Nanobody mutations against the carrier domain of mycosubtilin synthase subunit C

Target, the carrier domain of Bacillus subtilis mycosubtilin synthase subunit C: APRTELEKILAATWESVLGLERVGVSDHFFELGGDSIKSIQVSSRLYQAGYKFEIKHLFKYPTISELVPYVEPVT

Starting binder, a nanobody (VHH) of 122 residues: QVQLVESGGGLVQAGASLRLSCAASGSIDDSTDSEFGWYRQAPGKQRELVAAIFSSGDRTNYADSVKGRFTISRDRAKNMVYLQMNSLKPEDTAVYYCNFFEVLDEGYYDSWGQGTQVTVSS

Predicted complex (target, then binder):
């Protein structure tokens, strides 16, 4: 289960893009059915919610808990 | 730039097999985080992933609807990506697209082929 406000936002975004009812913070994006196109969709939706990350970080850190340190507010 | 040209589509009966080919040309660096993928789009529907193969060659990903029936593979020497489609069903009817995706230090690069039609009659 997500634990912080940012983790909740990331979980909701992944759920929407992947078509899943529930995404845990230790679930692997690409094992859940993610692909490169869905990673772009996640980036775009997160940006609309006021946060950004580099696509390379999702490929290297494919769980929410690992990705959080690389997610920054849009200024 | 990477250019992609698909081939191998056609009209077949349910239960048949087809092998789609994607010829890739241009600068492809196998040492980077990249992905080749096959996507499909039926009329009036969203384009959906069918299969992906990552640059390592160790990781593949398949849509649930095609698992056990379709296999993605790559011939690095020929710069070819294949989709072996077995036990075809009418619901597999779609335009199939080859995709290349490369992660960059900032952003990404992607390229799409023109598509090849696969039609499966009942």
């Amino acid at each position: 289960a997500p634990r912080t406000e940012l983790e909740k936002i990331l979980a909701a975004t992944w759920e929407s893009v992947l078509g899943l009812e529930r995404v845990g913070v230790s679930d692997h994006f690409f094992e859940l059915g993610g692909d490169s196109i869905k990673s772009i969709q996640v980036s775009s939706r997160l940006y609309q919610a006021g946060y950004k990350f580099e696509i390379k970080h999702l490929f290297k850190y494919p769980t929410i808990s690992e990705l959080v340190p690389y997610v920054e507010p849009v200024t | 730039q990477v250019q992609l040209v698909e081939s191998g589509g056609g009209l077949v009966q349910a239960g048949a097999s087809l092998r789609l080919s994607c010829a890739a040309s241009g600068s492809i660096d196998d040492s980077t985080d990249s992905e080749f993928g096959w996507y499909r789009q039926a009329p009036g529907k969203q384009r959906e992933l069918v299969a992906a193969i990552f640059s390592s060659g160790d990781r593949t990903n398949y849509a649930d609807s095609v698992k056990g029936r379709f296999t993605i593979s790559r011939d690095r020497a020929k710069n070819m990506v294949y989709l072996q489609m077995n036990s075809l069903k009418p619901e597999d009817t779609a335009v199939y697209y080859c995709n290349f995706f490369e992660v960059l230090d900032e952003g990404y690069y992607d390229s799409w082929g023109q598509g090849t039609q696969v039609t499966v009659s009942s």

The site is mostly helical. On the target, Phe30, Ile37, Ile40, Ile55 and Phe59 provide hydrophobic surface, with polar groups nearby at Gly34, Asp35, Ser36 and Lys56. The starting nanobody meets it with all three CDRs and with framework residues Tyr39, Leu49 and Trp112. Numbering runs sequentially along each chain and follows no antibody scheme.

All structures and outcomes here are computed, and none comes from an experiment. Each trial mutates the reference, meaning the best design so far, and is compared with it.

Trial 1. Y108I replaces a CDR3 tyrosine that rests against target Ile40. The mutation is predicted to be harmful, and the starting design remains the reference. The variant cannot be placed on the target with confidence, so its contacts are unknown. Isoleucine is hydrophobic too, but it probably lacks the reach and flat face with which the ring covers Ile40.

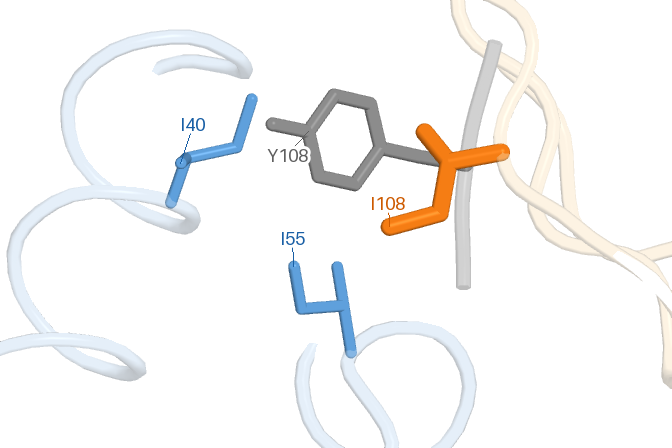
Y108I beside target Ile40 and Ile55, with the old side chain in gray, the new one in orange and target residues in blue. Here and below, any dashes link polar atoms that lie close in one sampled model; the text counts only contacts that most of the models share.

Trial 2. R59F/F101V changes a CDR2 arginine lying against target Phe30 and a CDR3 phenylalanine that contacts target Ser36, Ile40, Ile55 and Phe59. Together they are predicted to be harmful, and no reliable binding mode emerges. Valine would leave much of the ring's space empty, a plausible cause, though the two mutations cannot be separated.

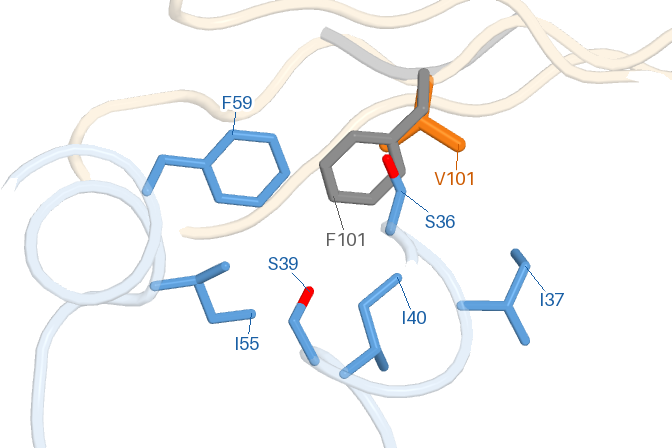
F101V among target Ser36, Ile40, Ile55 and Phe59.

Trial 3. F101V/Y108Q removes both CDR3 rings that meet target Ile40, including the one that also reaches Ser36, Ile55 and Phe59. This pair is predicted to be harmful, with the nanobody's position left uncertain. A small side chain and a polar one probably cover the hydrophobic patch poorly, but the share of each is unknown.

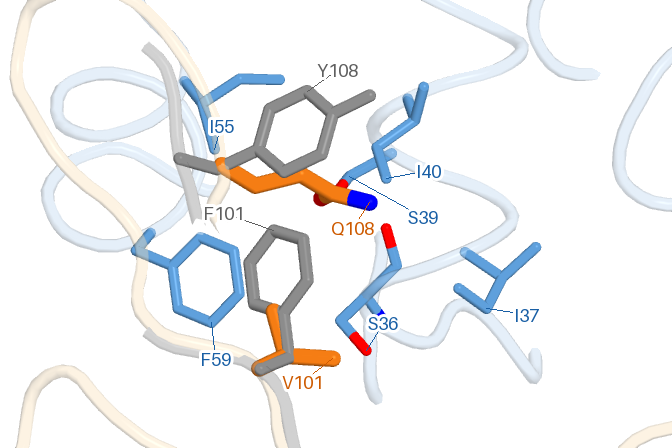
F101V/Y108Q laid onto the reference pose, near target Ser36, Ile40, Ile55 and Phe59.

Trial 4. Y108R puts a long, positively charged side chain where the binder's tyrosine meets target Ile40. The predicted effect is harmful, and the complex has no dependable arrangement. Since isoleucine fares poorly here too, neither length nor hydrophobicity alone seems sufficient, and the aromatic ring is likely what suits this surface.

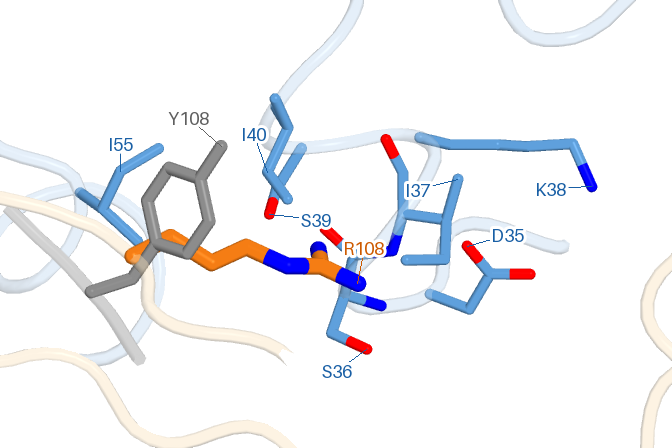
R108 from Y108R laid onto the reference pose, near target Ile37, Ile40 and Ile55.

Trial 5. E35T/N61L alters two polar contacts. Binder Glu35 in CDR1 sits against target Ser36 and hydrogen-bonds to its side chain and backbone, while binder Asn61 in CDR2 bonds to the backbone of target Gly34. The combination is predicted to be harmful and yields no trustworthy pose. Threonine may be too short to reach Ser36, and leucine's side chain cannot hydrogen-bond, so either could be responsible.

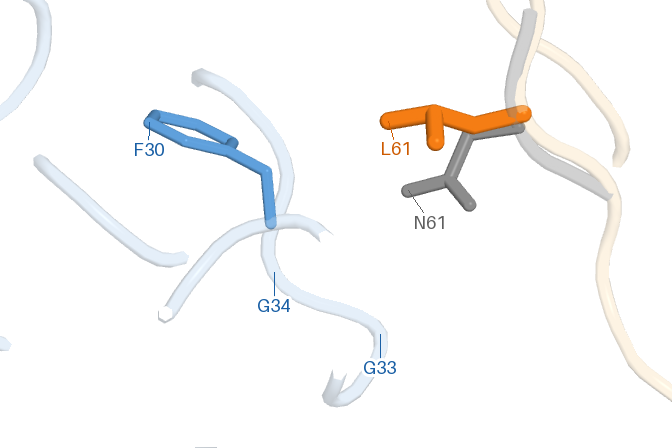
N61L laid onto the reference pose, beside target Phe30, Gly33 and Gly34.

Trial 6. E35Q swaps acid for amide in the binder residue that hydrogen-bonds to target Ser36. It is predicted to be helpful by a large margin, and the variant becomes the reference. Gln35 makes the same contacts as the glutamate, so these alone do not explain the gain. The likely advantage is keeping the reach while shedding a negative charge, which is costly to bury and lies near target Asp35.

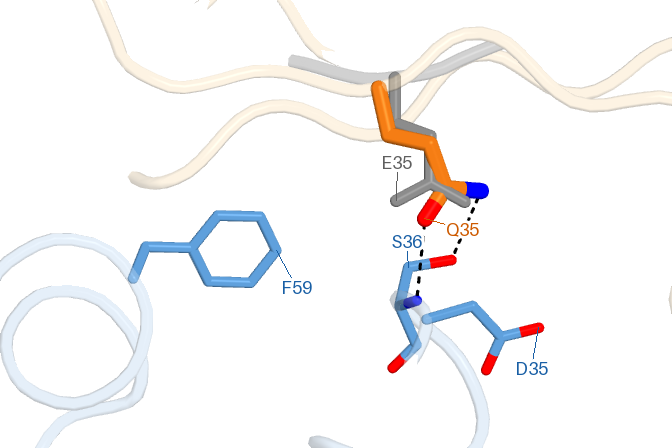
E35Q with target Asp35, Ser36 and Phe59.

Trial 7. D33E/F54R lengthens a CDR1 aspartate that lies against target Phe59 and replaces a CDR2 ring that contacts target Phe30 and Phe59. The pair is predicted to be harmful and is dropped. Binder Glu33 only grazes target Phe59 and Lys60, and binder Arg54 only brushes the two phenylalanines. Lost aromatic packing is a reasonable explanation, although both positions loosen at once.

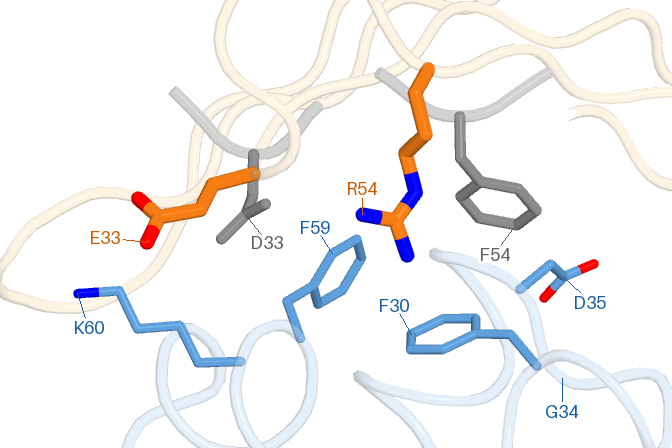
D33E/F54R near target Phe30, Phe59 and Lys60.

Trial 8. N61P/V103A changes binder Asn61, which in the current reference hydrogen-bonds to the backbone of target Phe30 and Gly34, and CDR3 Val103, which nestles against target Ile55, Lys56 and Phe59. The prediction is that this is severely harmful, leaving no credible docked structure. Proline lacks the amide and constrains the backbone, while alanine offers less hydrophobic bulk. Both may contribute.

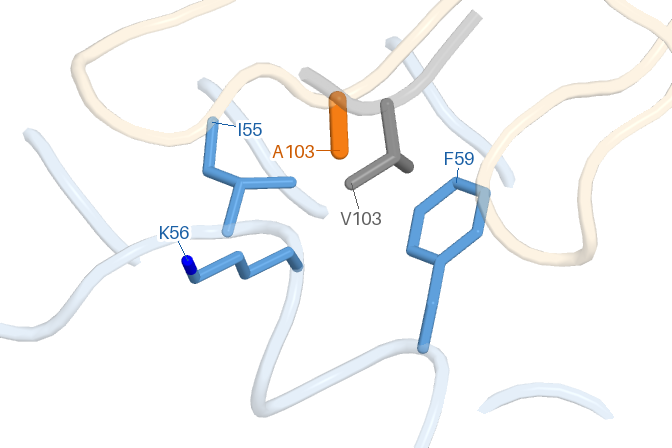
V103A beside target Ile55, Lys56 and Phe59.

Trial 9. T60I changes a CDR2 threonine with no lasting contact with the target. It is predicted to be harmless, but with no advantage the reference stays. Binder Ile60 also stays clear of the target, which probably explains the tolerance. Elsewhere, the backbone of binder Gly107 gains a hydrogen bond to target Glu54, without evident benefit.

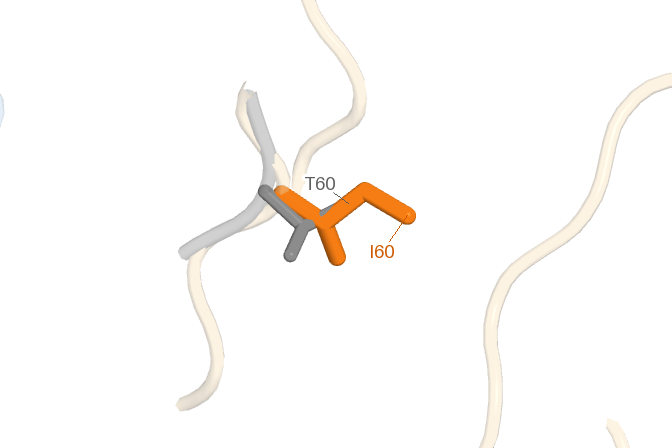
T60I, with no target residue close enough to be drawn.

Trial 10. R59K keeps the positive charge of a binder arginine that now leans on target Glu31 and forms a salt bridge with it. The swap is predicted to be harmless, and is not carried forward. Binder Lys59 has no persistent partner, while binder Tyr39 gains contact with target Asp35. The salt bridge appears dispensable, perhaps because it is exposed to water or because the new contact compensates.

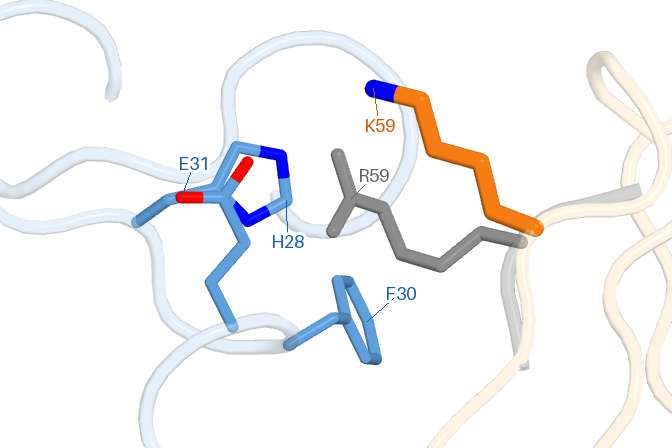
R59K near target His28, Phe30 and Glu31.

Trial 11. N61G/L104V removes the binder amide that bonds to the backbone of target Phe30 and Gly34, and shortens a CDR3 leucine that just skims target Lys56. A strongly harmful effect is predicted, and the nanobody finds no well-defined position. Asn61 has more contact to lose and is the likelier cause, though this trial alone cannot establish that.

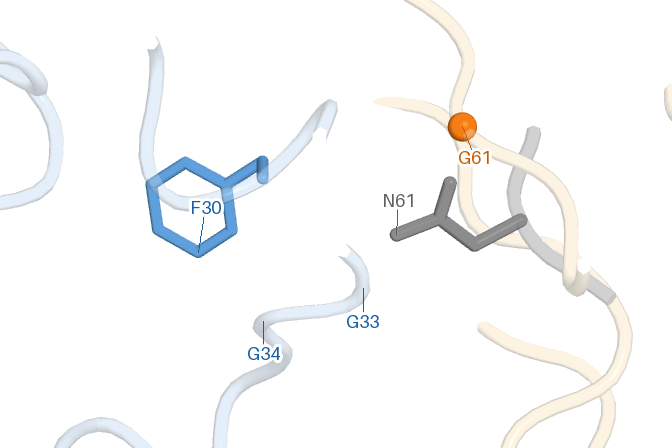
N61G beside target Phe30, Gly33 and Gly34.

Trial 12. E106H replaces a CDR3 glutamate that makes only glancing contact with target Glu54. The mutation is predicted to be harmless, with no clear gain, so the reference keeps its glutamate. Binder His106 rests against Glu54 and hydrogen-bonds to it, as does the backbone of binder Gly107. Histidine looks the better partner for an acid, but bonds at this edge may do little more than replace those to water.

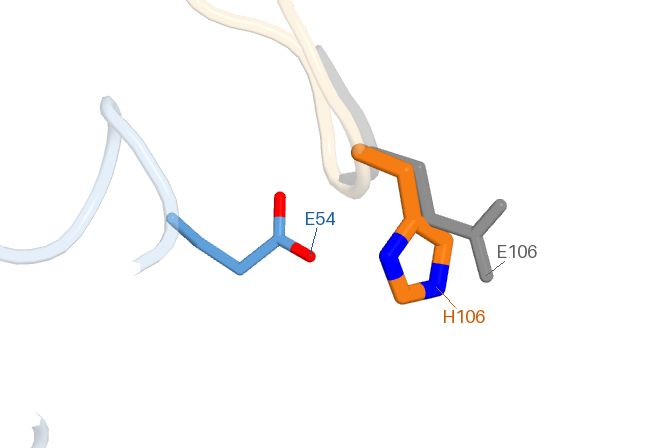
E106H next to target Glu54.

Trial 13. N61G, by itself, deletes the binder side chain that hydrogen-bonds to the backbone of target Phe30 and Gly34. It is predicted to be very harmful, and the placement on the target is again unreliable. This mutation is therefore enough to account for trial 11, leaving the effect of L104V unknown. The amide probably anchors CDR2, which also fits the results for the pairs containing leucine or proline here.

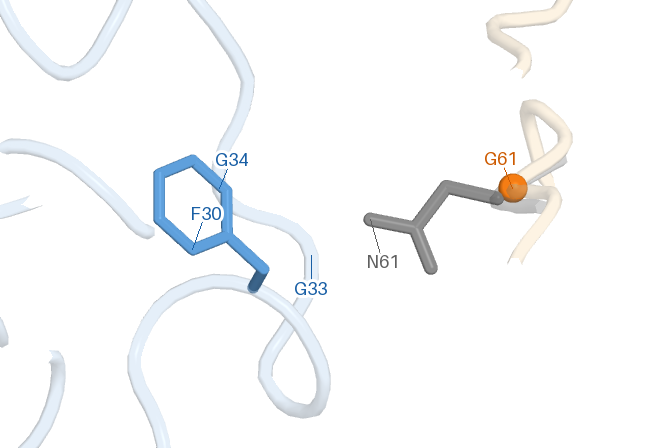
The single mutation N61G with target Phe30, Gly33 and Gly34.

Trial 14. D110M replaces a CDR3 aspartate that has no regular partner on the target. This is predicted to be helpful, and the reference now carries E35Q/D110M. Binder Met110 settles against target Ile37 and Ile40. Its flexible, nonpolar side chain probably extends the hydrophobic interface onto surface that a short acid cannot use.

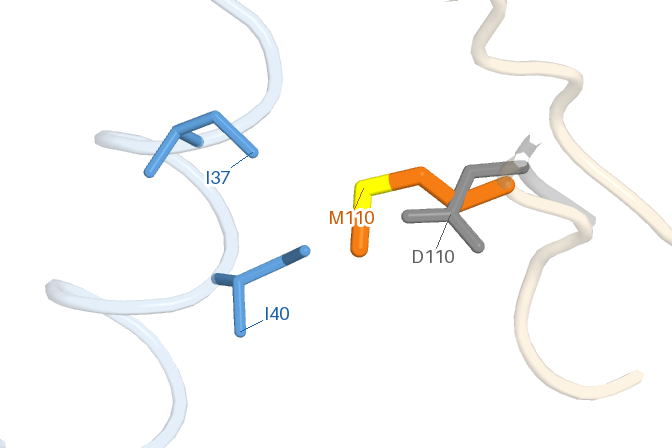
D110M beside target Ile37 and Ile40.

Trial 15. S55T adds a methyl group to a CDR2 serine that does not consistently touch the target. The change is predicted to be harmful and is discarded. Binder Thr55 makes no lasting contact either, so the contacts offer no explanation. Its branched side chain might disturb the loop next to binder Phe54.

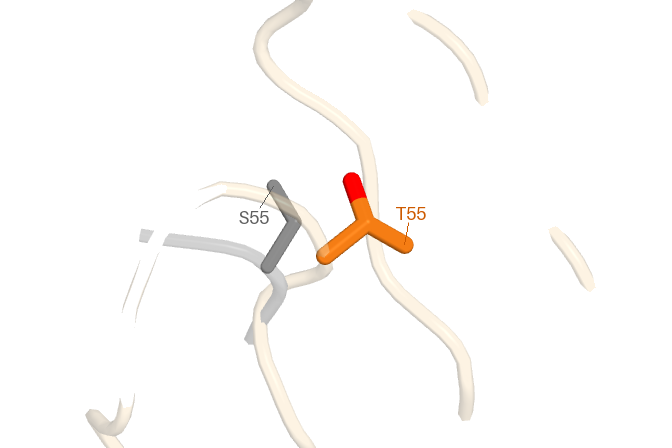
S55T, with no target residue near enough to be shown.

Trial 16. D33W puts a large ring in place of the CDR1 aspartate that lies against target Phe59. The tryptophan is predicted to be harmful, so the reference is unchanged. It contacts both target Phe59 and Lys60, yet the wider contact brings no benefit. Aspartate's small size may suit the shape of CDR1, which would also fit the glutamate variant in trial 7.

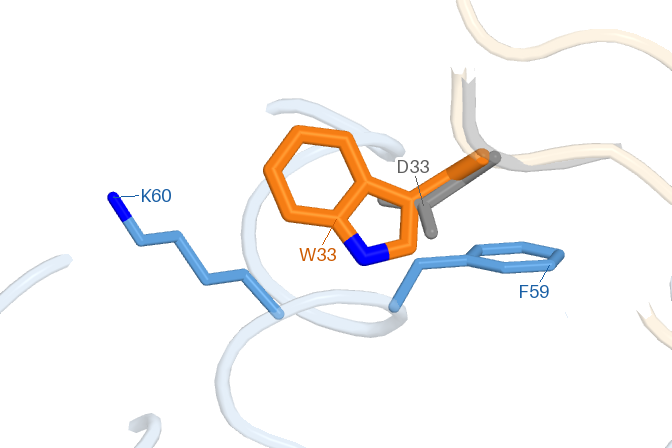
D33W near target Phe59 and Lys60.

Trial 17. E102R/E106H replaces two CDR3 glutamates, the first without a stable target contact and the second only brushing target Glu54. The pair is predicted to be helpful and becomes the reference. Binder His106 lies against Glu54 and hydrogen-bonds to it, while Arg102 stays off the target. Binder Asp105 gains a salt bridge to target Lys56, and binder Tyr108 gains contact with target Ile55. Removing negative charge may help the acidic loop settle near Glu54. E106H alone made little difference in trial 12, which suggests a role for Arg102, but that reference lacked Met110 and E102R is never tried alone.

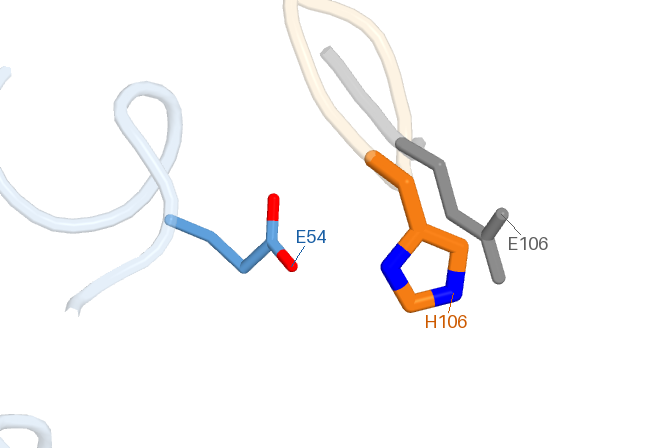
E106H with target Glu54.

The best design overall carries E35Q/E102R/E106H/D110M. It is predicted to be a large improvement on the start, and its interface is modelled with confidence.

Final sequence: QVQLVESGGGLVQAGASLRLSCAASGSIDDSTDSQFGWYRQAPGKQRELVAAIFSSGDRTNYADSVKGRFTISRDRAKNMVYLQMNSLKPEDTAVYYCNFFRVLDHGYYMSWGQGTQVTVSS

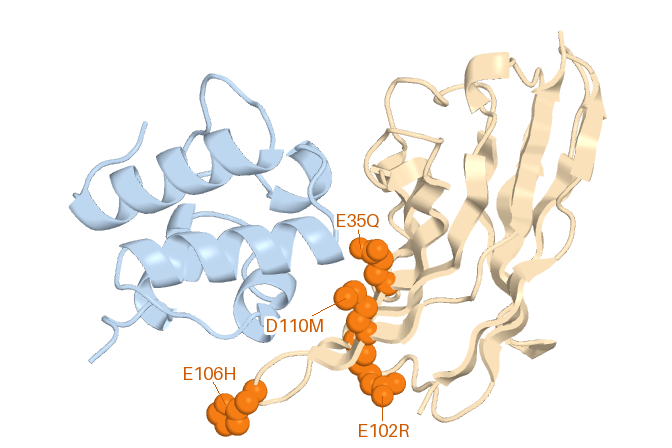
The whole final complex, with the target in pale blue, the binder in pale orange and side chains that differ from the start as orange spheres.

The predictions favor a binder that covers the target's hydrophobic surface with rings and flexible nonpolar side chains. Binder Phe101, Val103 and Tyr108 cover target Ile40, Ile55 and Phe59, Met110 extends that cover to Ile37, and Phe54 meets target Phe30 and Phe59. Single mutations support an aromatic ring at 108 and methionine at 110, whereas the case for Phe54, Phe101 and Val103 rests on contacts and paired mutations.

Among polar contacts, the predictions favor neutral amides: binder Gln35 against target Ser36, and binder Asn61 against the backbone of target Phe30 and Gly34. They also favor a less acidic CDR3, with Arg102 and His106 taken together and Asp105 retained opposite target Lys56. Binder position 59 tolerates lysine, and position 60 isoleucine. The changes to avoid are a return to glutamate at binder position 35, loss of the amide at 61 or of the interface rings, and extra bulk at 33 or 55.